# Fitting a Minibinder to 8-oxo-dGTP Diphosphatase

How can a small helical protein cover a surface that mixes oily side chains, exposed backbone and charges of both signs? Burying nonpolar groups is generally favorable, but polar groups stripped of water need new partners. This site on the 8-oxo-dGTP diphosphatase from Lentisphaerota poses that problem across strands, loops and a helix.

Target sequence: MRKPIINVCGAVIRRGSKILICGRAPGTKLAGYKEFPGGKAEPGETLSECLRREIREELGTEIYTLDTAYQAWVELPDRIFHLHFIRSVIQDGAPEPSPQENQSMEWLETAELDSVNMLPADVGIAKLLAESARKTAES

Starting 65-residue minibinder: MSKEELEEELEKLAKTYFKNYNEIVKENGDGVVDLLAIAKKILEKRGFKDIDDKLIEEILEEFFR

Computed backbone of the complex, before any changes:
Amino acid sequence: MRKPIINVCGAVIRRGSKILICGRAPGTKLAGYKEFPGGKAEPGETLSECLRREIREELGTEIYTLDTAYQAWVELPDRIFHLHFIRSVIQDGAPEPSPQENQSMEWLETAELDSVNMLPADVGIAKLLAESARKTAES
Amino acid sequence: MSKEELEEELEKLAKTYFKNYNEIVKENGDGVVDLLAIAKKILEKRGFKDIDDKLIEEILEEFFR
Repeated sequence: MRKPIINVCGAVIRRGSKILICGRAPGTKLAGYKEFPGGKAEPGETLSECLRREIREELGTEIYTLDTAYQAWVELPDRIFHLHFIRSVIQDGAPEPSPQENQSMEWLETAELDSVNMLPADVGIAKLLAESARKTAES
Repeated sequence: MSKEELEEELEKLAKTYFKNYNEIVKENGDGVVDLLAIAKKILEKRGFKDIDDKLIEEILEEFFR
């Protein structure tokens, strides 16, 4: 029998040179880490449906999804995690994003994302984005 | 050896894995790496003994979101 795959999604939302980054609410597990907003897909959801639901719940706004910027697999003995970081855009006319779950929210410079204390799962996309931003600036 | 020390070592491992994911994938051919096996080898070298596999998995999963 094949191991179940747990799909986990994070949204990469850009404004100019900055990316929307959240942090876990104080007093919760892993407080103090930063992360891209998102969560685990529910049964029957597409990745787009998952991210739209998570962003509504966490930030009170509406997005549409574009392409996957980064993905990674993690295998454990009885399950596999498949992580997807998907470029996303806040829809015209949607409310401004605002924390709905007592999490922190910041617009951080893309070039500095690899200096942020990210959750381990988010370090790879943060590195990719920061390096790309710095490389573009060098030109 | 404390649970906190174990968690710190596993956090470092997880960050290293994701930071270097694309290189690790190229070296392994199909993109899937037995992270538990790697974790056990590193912990043994660092002097951790008889750590329950389920505890290691539980801690690692917290770092996957």

All structures and mutation outcomes here come from computational prediction rather than measurement. Each round mutates the binder that leads so far, the running best, and is judged against it.

## Round 1: Phe64Ile

Is Phe64Ile predicted to be beneficial, detrimental or neutral?

Neutral. In the binder's third helix, Phe64 rests against target Val74, Leu76 and Phe81. Isoleucine loses touch with Leu76 but keeps the others, suggesting that a smaller nonpolar side chain suffices. The starting design remains the running best.

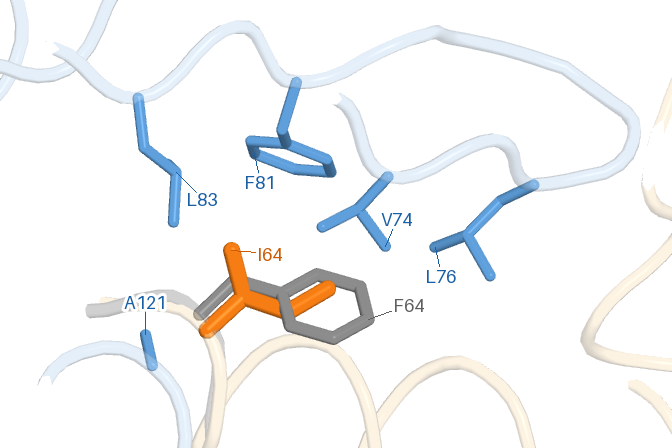
Phe64Ile, with the old side chain in gray, the new in orange, and target residues including Val74, Leu76 and Phe81 in blue. Throughout, dashed lines are the polar contacts of just the one model drawn; the description keeps to bonds found in a majority of the models.

## Round 2: Phe18Asn

Does Phe18Asn bring stronger predicted binding than the running best has?

No, predicted binding weakens sharply. Phe18, in the binder's first helix, nestles among target Ala72, Val74, Leu83, Pro120 and Ala121, while its backbone hydrogen-bonds to Tyr70. The variant cannot be placed reliably and is dropped. Small, polar asparagine probably suits this oily patch poorly.

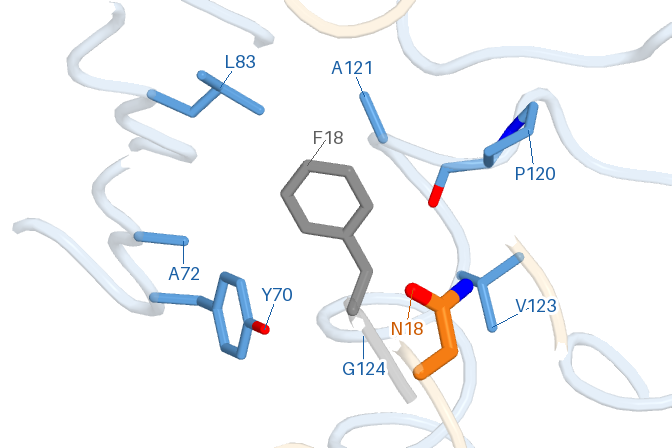
Phe18Asn, overlaid on the earlier pose, near target Tyr70, Leu83 and Pro120.

## Round 3: Ala14Glu, Glu61Ile and Phe63Tyr

If the running best acquires Ala14Glu, Glu61Ile and Phe63Tyr, which way does modelled binding move?

Steeply downward. Binder Ala14 touches target Pro120. In the binder's third helix, Glu61 meets target Leu76 and Phe81 and forms a salt bridge with Arg79, while binder Phe63 lies against target Leu30 and Pro120. No dependable complex emerges after the mutations. Losing the bridge or crowding polar groups near the proline could be responsible; the whole set is discarded.

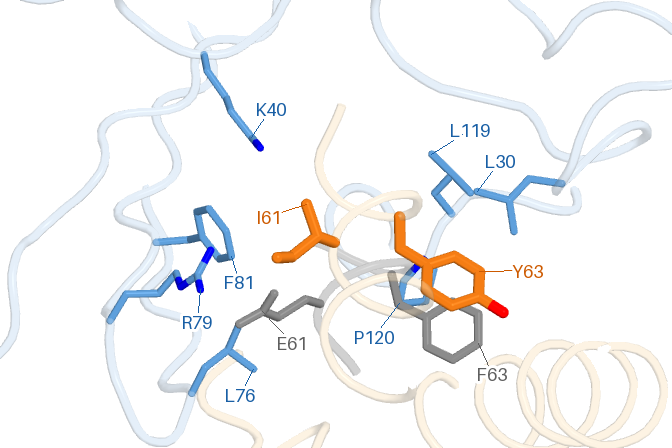
Phe63Tyr and Glu61Ile with target Leu30, Arg79, Phe81 and Pro120.

## Round 4: Glu11Lys, Phe18Gly and Phe63Pro

Which word fits the prediction for Glu11Lys, Phe18Gly and Phe63Pro: beneficial, detrimental or neutral?

Detrimental, severely so. The mutations reverse the charge of first-helix Glu11, which hydrogen-bonds to target Tyr33, and remove both binder rings beside target Pro120. Glycine and proline also tend to destabilize helices. Any of these might explain why the variant finds no convincing position, and none is kept.

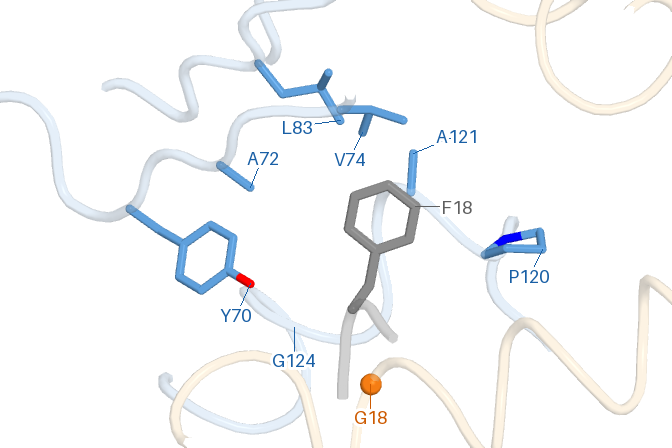
Phe18Gly, overlaid on the earlier pose, near target Val74, Leu83 and Pro120.

## Round 5: Phe18Arg and Leu35Phe

Are Phe18Arg and Leu35Phe expected to strengthen binding?

No, expected binding is far weaker, and the pair is dropped. Leu35, in the binder's second helix, only grazes target Val74 and Glu75, whereas binder Phe18 sits among nonpolar groups. Burying arginine's charge there is plausibly costly, but the variant's placement is uncertain and the two effects cannot be separated.

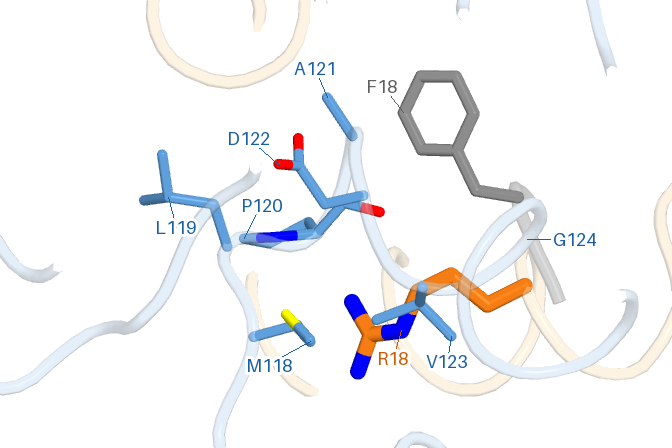
Phe18Arg, overlaid on the earlier pose, near target Pro120, Ala121 and Val123.

## Round 6: Glu57Gln, Glu62Gln and Phe63Gln

Suppose the third helix takes on Glu57Gln, Glu62Gln and Phe63Gln: where does computed binding go?

Downward. Binder Gln57 replaces a like-charge encounter with target Asp78 by a hydrogen bond. However, binder Gln62 loses the salt bridge to target Lys29, and binder Gln63 keeps target Pro120 but gives up Leu30 and a backbone hydrogen bond with Ala121. The losses apparently outweigh the relief, so the running best stands.

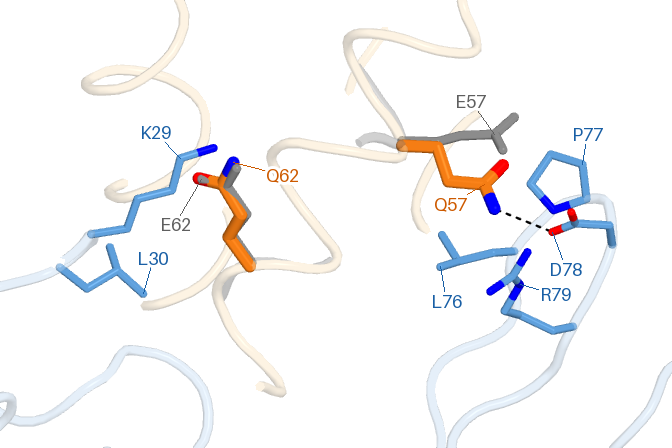
Glu57Gln and Glu62Gln with target Lys29, Leu76 and Asp78.

## Round 7: Tyr17Phe

Would you call the predicted effect of Tyr17Phe beneficial, detrimental or neutral?

Neutral. First-helix Tyr17 hydrogen-bonds to the backbone of target Trp73; phenylalanine lacks the hydroxyl and merely brushes that strand. Binder Phe18 also loses target Tyr70 and Ala72, but binder Val33 and Leu35 gain backbone hydrogen bonds with target Glu75, perhaps compensating. The mutation is not carried forward.

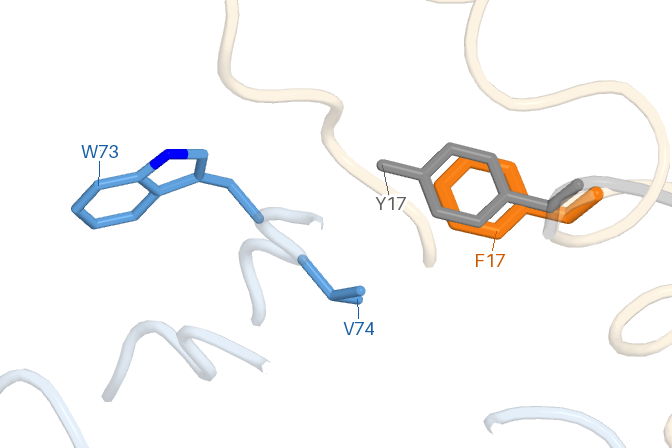
Tyr17Phe beside target Trp73 and Val74.

## Round 8: Leu36Phe, Glu58Asp and Phe64Ile

Do Leu36Phe, Glu58Asp and Phe64Ile yield stronger modelled binding?

Yes, modelled binding strengthens, and all three enter the running best. Second-helix Phe36 touches target Pro77 as leucine does, binder Ile64 covers target Val74, Leu76 and Phe81, and binder position 58 has no lasting contact either way. Binder Val33 gains a backbone hydrogen bond with target Glu75, although binder Lys3 and Asp34 approach like charges. Phe64Ile alone is neutral, so the others probably contribute, but neither is isolated.

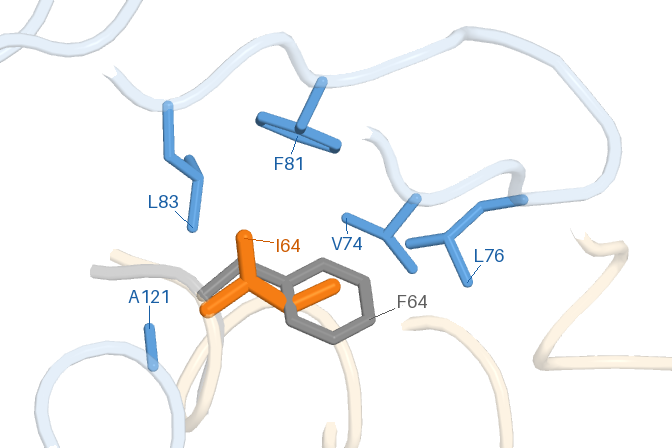
Phe64Ile with target Val74, Leu76 and Phe81.

## Round 9: Val33Glu and Arg65Ile

With Val33Glu and Arg65Ile added, in which direction should predicted binding move?

Downward. At the binder's tip, Ile65 replaces arginine's glancing contacts by settling against target Val8, Lys40 and Phe81, with a backbone hydrogen bond to Arg24. In the loop before the binder's second helix, however, Glu33 loses the backbone bond with target Glu75, and binder Val32 loses contact too. Repulsion between the glutamates may displace the loop. The pair is set aside.

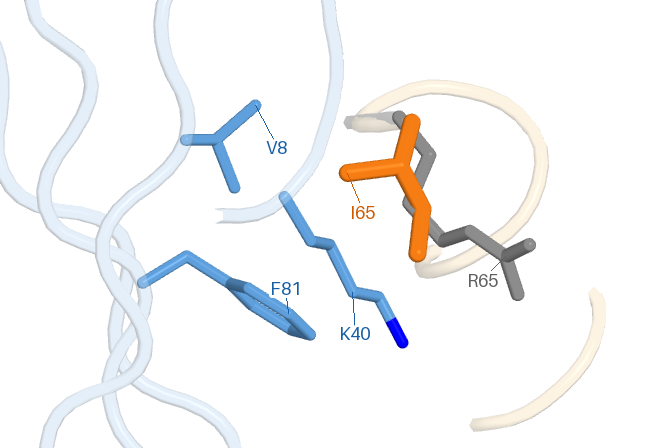
Arg65Ile with target Val8, Lys40 and Phe81.

## Round 10: Arg65Ile

Is Arg65Ile alone computed to be beneficial, detrimental or neutral?

Neutral, and it is not kept. Binder Ile65 makes the same new contacts, while binder Phe63 loses target Tyr33. Added contacts evidently need not improve a design. The comparison also points to Val33Glu as the likely liability in the previous round.

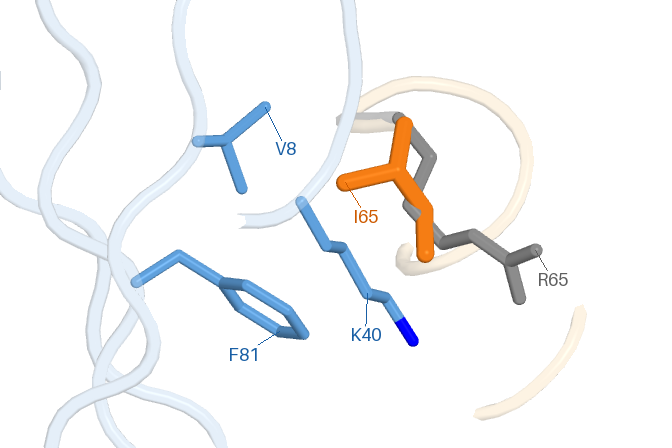
Arg65Ile beside target Val8, Lys40 and Phe81.

## Round 11: Phe18Val

Does Phe18Val improve on the running best's predicted binding?

No, predicted binding falls drastically, and Phe18 stays. With valine replacing the ring between target Val74 and Pro120, the binder has no trustworthy docking arrangement. Since valine is nonpolar, oiliness alone seems insufficient: the position probably needs phenylalanine's size and shape too.

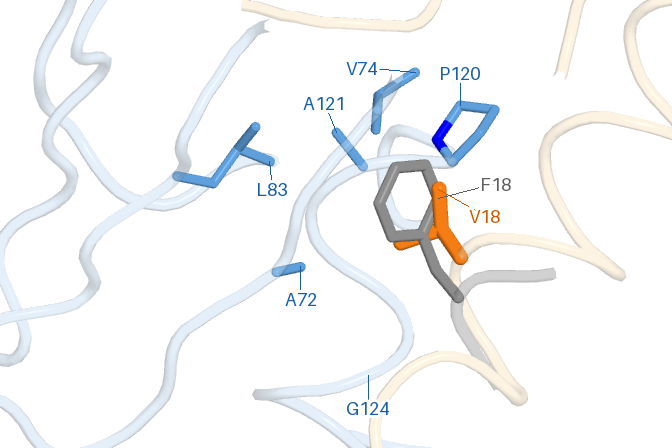
Phe18Val with target Val74, Leu83, Pro120 and Ala121.

## Round 12: Glu57Ala and Glu62Asp

If the running best acquires Glu57Ala and Glu62Asp, where does expected binding head?

Upward, and both are carried forward. Binder Ala57 lets go of target Leu76 but still touches Pro77, without putting a negative charge beside Asp78. Binder Asp62 preserves the salt bridge to target Lys29, and binder Lys3 no longer sits near that lysine. Reduced repulsion is a reasonable explanation, though neither mutation can claim sole credit.

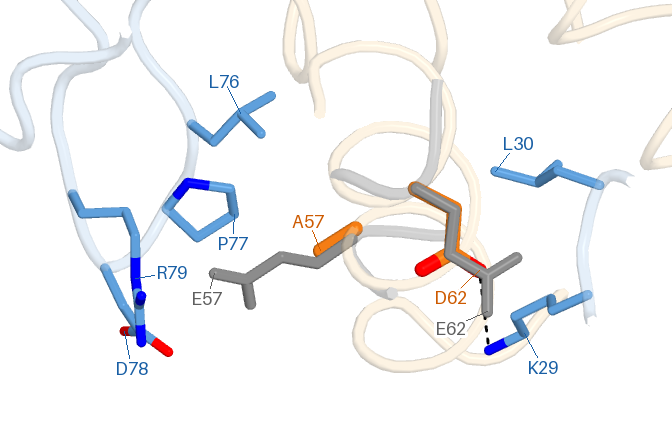
Glu62Asp and Glu57Ala with target Lys29, Pro77 and Asp78.

## Round 13: Tyr21Trp and Leu60Pro

Beneficial, detrimental or neutral: what is predicted for Tyr21Trp with Leu60Pro?

Strongly detrimental. Binder Tyr21 contacts target Ala72 and hydrogen-bonds to the Trp73 backbone, while binder Leu60 leans on target Leu76. The variant yields no reliable complex and is rejected. Tryptophan may fit poorly on the first helix, proline may disrupt the third, or both.

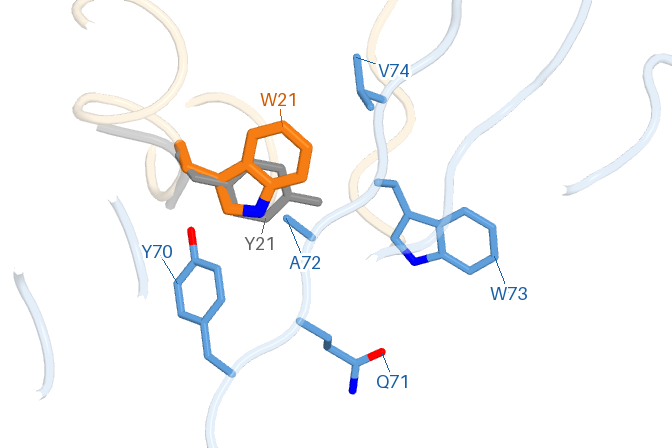
Tyr21Trp, overlaid on the earlier pose, near target Ala72 and Trp73.

## Round 14: Asp34Ala

Does Asp34Ala bring about stronger computed binding?

No, computed binding weakens greatly, so Asp34 stays. Alanine removes a binder loop charge near target Glu75 and makes no stable contact. The binder shifts: its Glu11 moves from target Tyr33 to Lys29 and Leu30, and its Ala14 leaves target Pro120. Local contacts do not explain this; aspartate might support the loop's shape or cap the second helix.

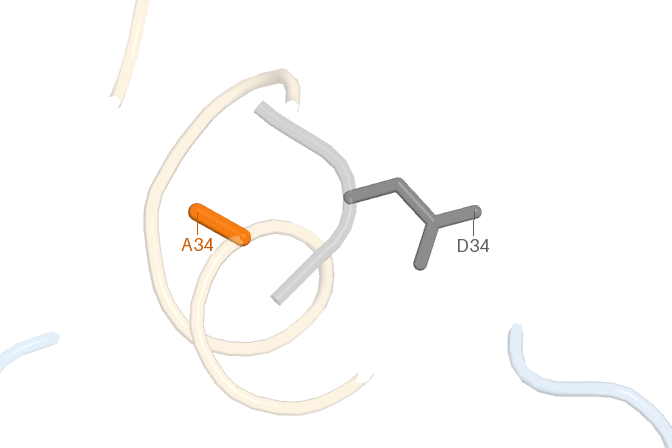
Asp34Ala, with the old binder overlaid on the new pose and no target residue near enough to draw.

## Round 15: Tyr17Ile

Imagine the running best with Tyr17Ile: which way does modelled binding shift?

Upward, making this the running best. Binder Ile17 gives up tyrosine's contacts with target Trp73 and Val74, while binder Val33 gains a backbone hydrogen bond with Trp73. Binder Leu35 reaches target Leu76, and binder Ile64 trades target Val74 for Ala121. Because Tyr17Phe is neutral in an earlier background, removing the ring may be what lets the loop settle against the strand.

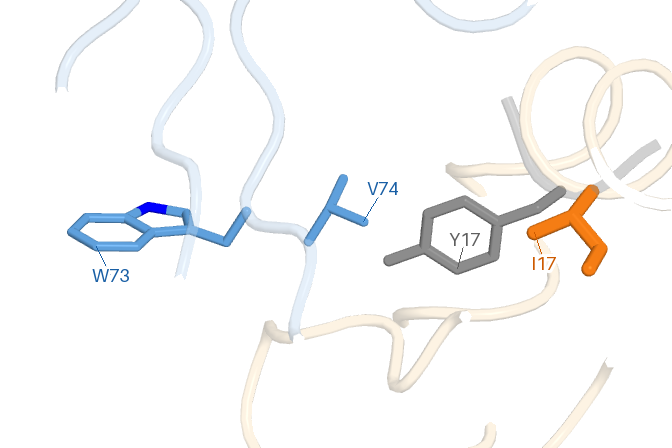
Tyr17Ile beside target Trp73 and Val74.

## Round 16: Gly31Leu, Val32Ala and Val33Ser

Are Gly31Leu, Val32Ala and Val33Ser together predicted to be beneficial, detrimental or neutral?

Detrimental by a wide margin, and none is kept. In the binder's loop, Leu31 finds no steady partner, Ala32 loses valine's contacts with target Trp73 and Glu75, and binder Ser33 retains only the backbone bond to Glu75. Lost valine bulk or lost glycine flexibility could each impair the fit.

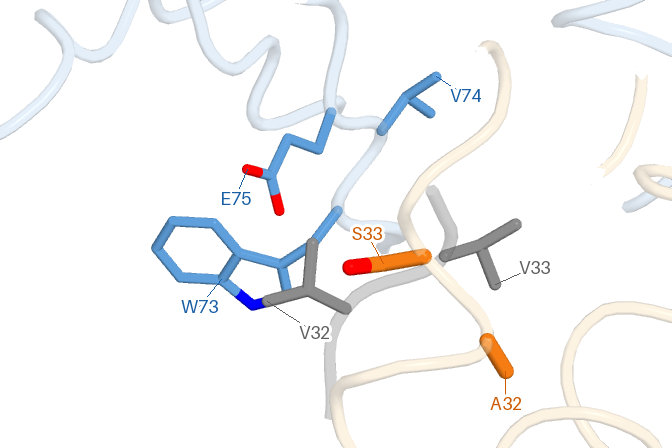
Val33Ser and Val32Ala with target Trp73, Val74 and Glu75.

## What this target wants

The overall best is the round 15 design, predicted to bind far better than the start. It carries Tyr17Ile, Leu36Phe, Glu57Ala, Glu58Asp, Glu62Asp and Phe64Ile.

Final sequence: MSKEELEEELEKLAKTIFKNYNEIVKENGDGVVDLFAIAKKILEKRGFKDIDDKLIADILEDFIR

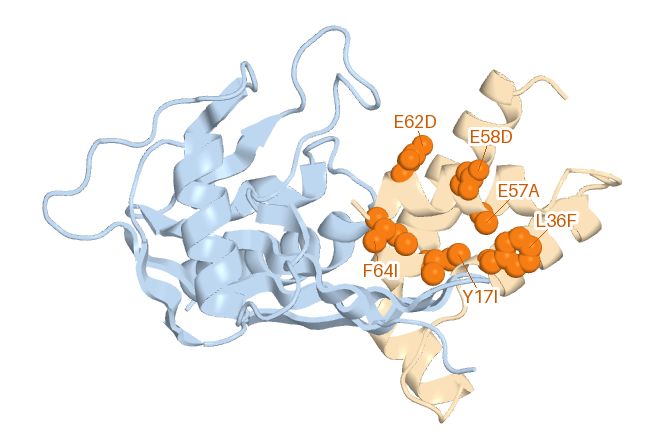
The final complex, with the target pale blue, the binder pale orange and side chains that differ from the start as orange spheres.

The predictions favor phenylalanine at binder position 18, against target Val74, Pro120 and Ala121. They also support binder Phe63 near target Leu30 and Pro120, and binder Tyr21 by target Trp73, though both are changed only alongside other residues. Binder position 64 accepts either isoleucine or phenylalanine.

Along the target's Trp73 to Glu75 strand, they favor backbone pairing with a binder loop that keeps Gly31, Val32, Val33 and Asp34, with isoleucine rather than tyrosine at position 17. The favored binder also has acids at 61 and 62 facing target Arg79 and Lys29, and nonpolar residues at 36 and 57 beside target Pro77.

The predictions argue against shrinking binder Phe18 or replacing Asp34 with alanine. Less directly, they discourage charge at binder position 18, glutamate at 33 and proline within the third helix.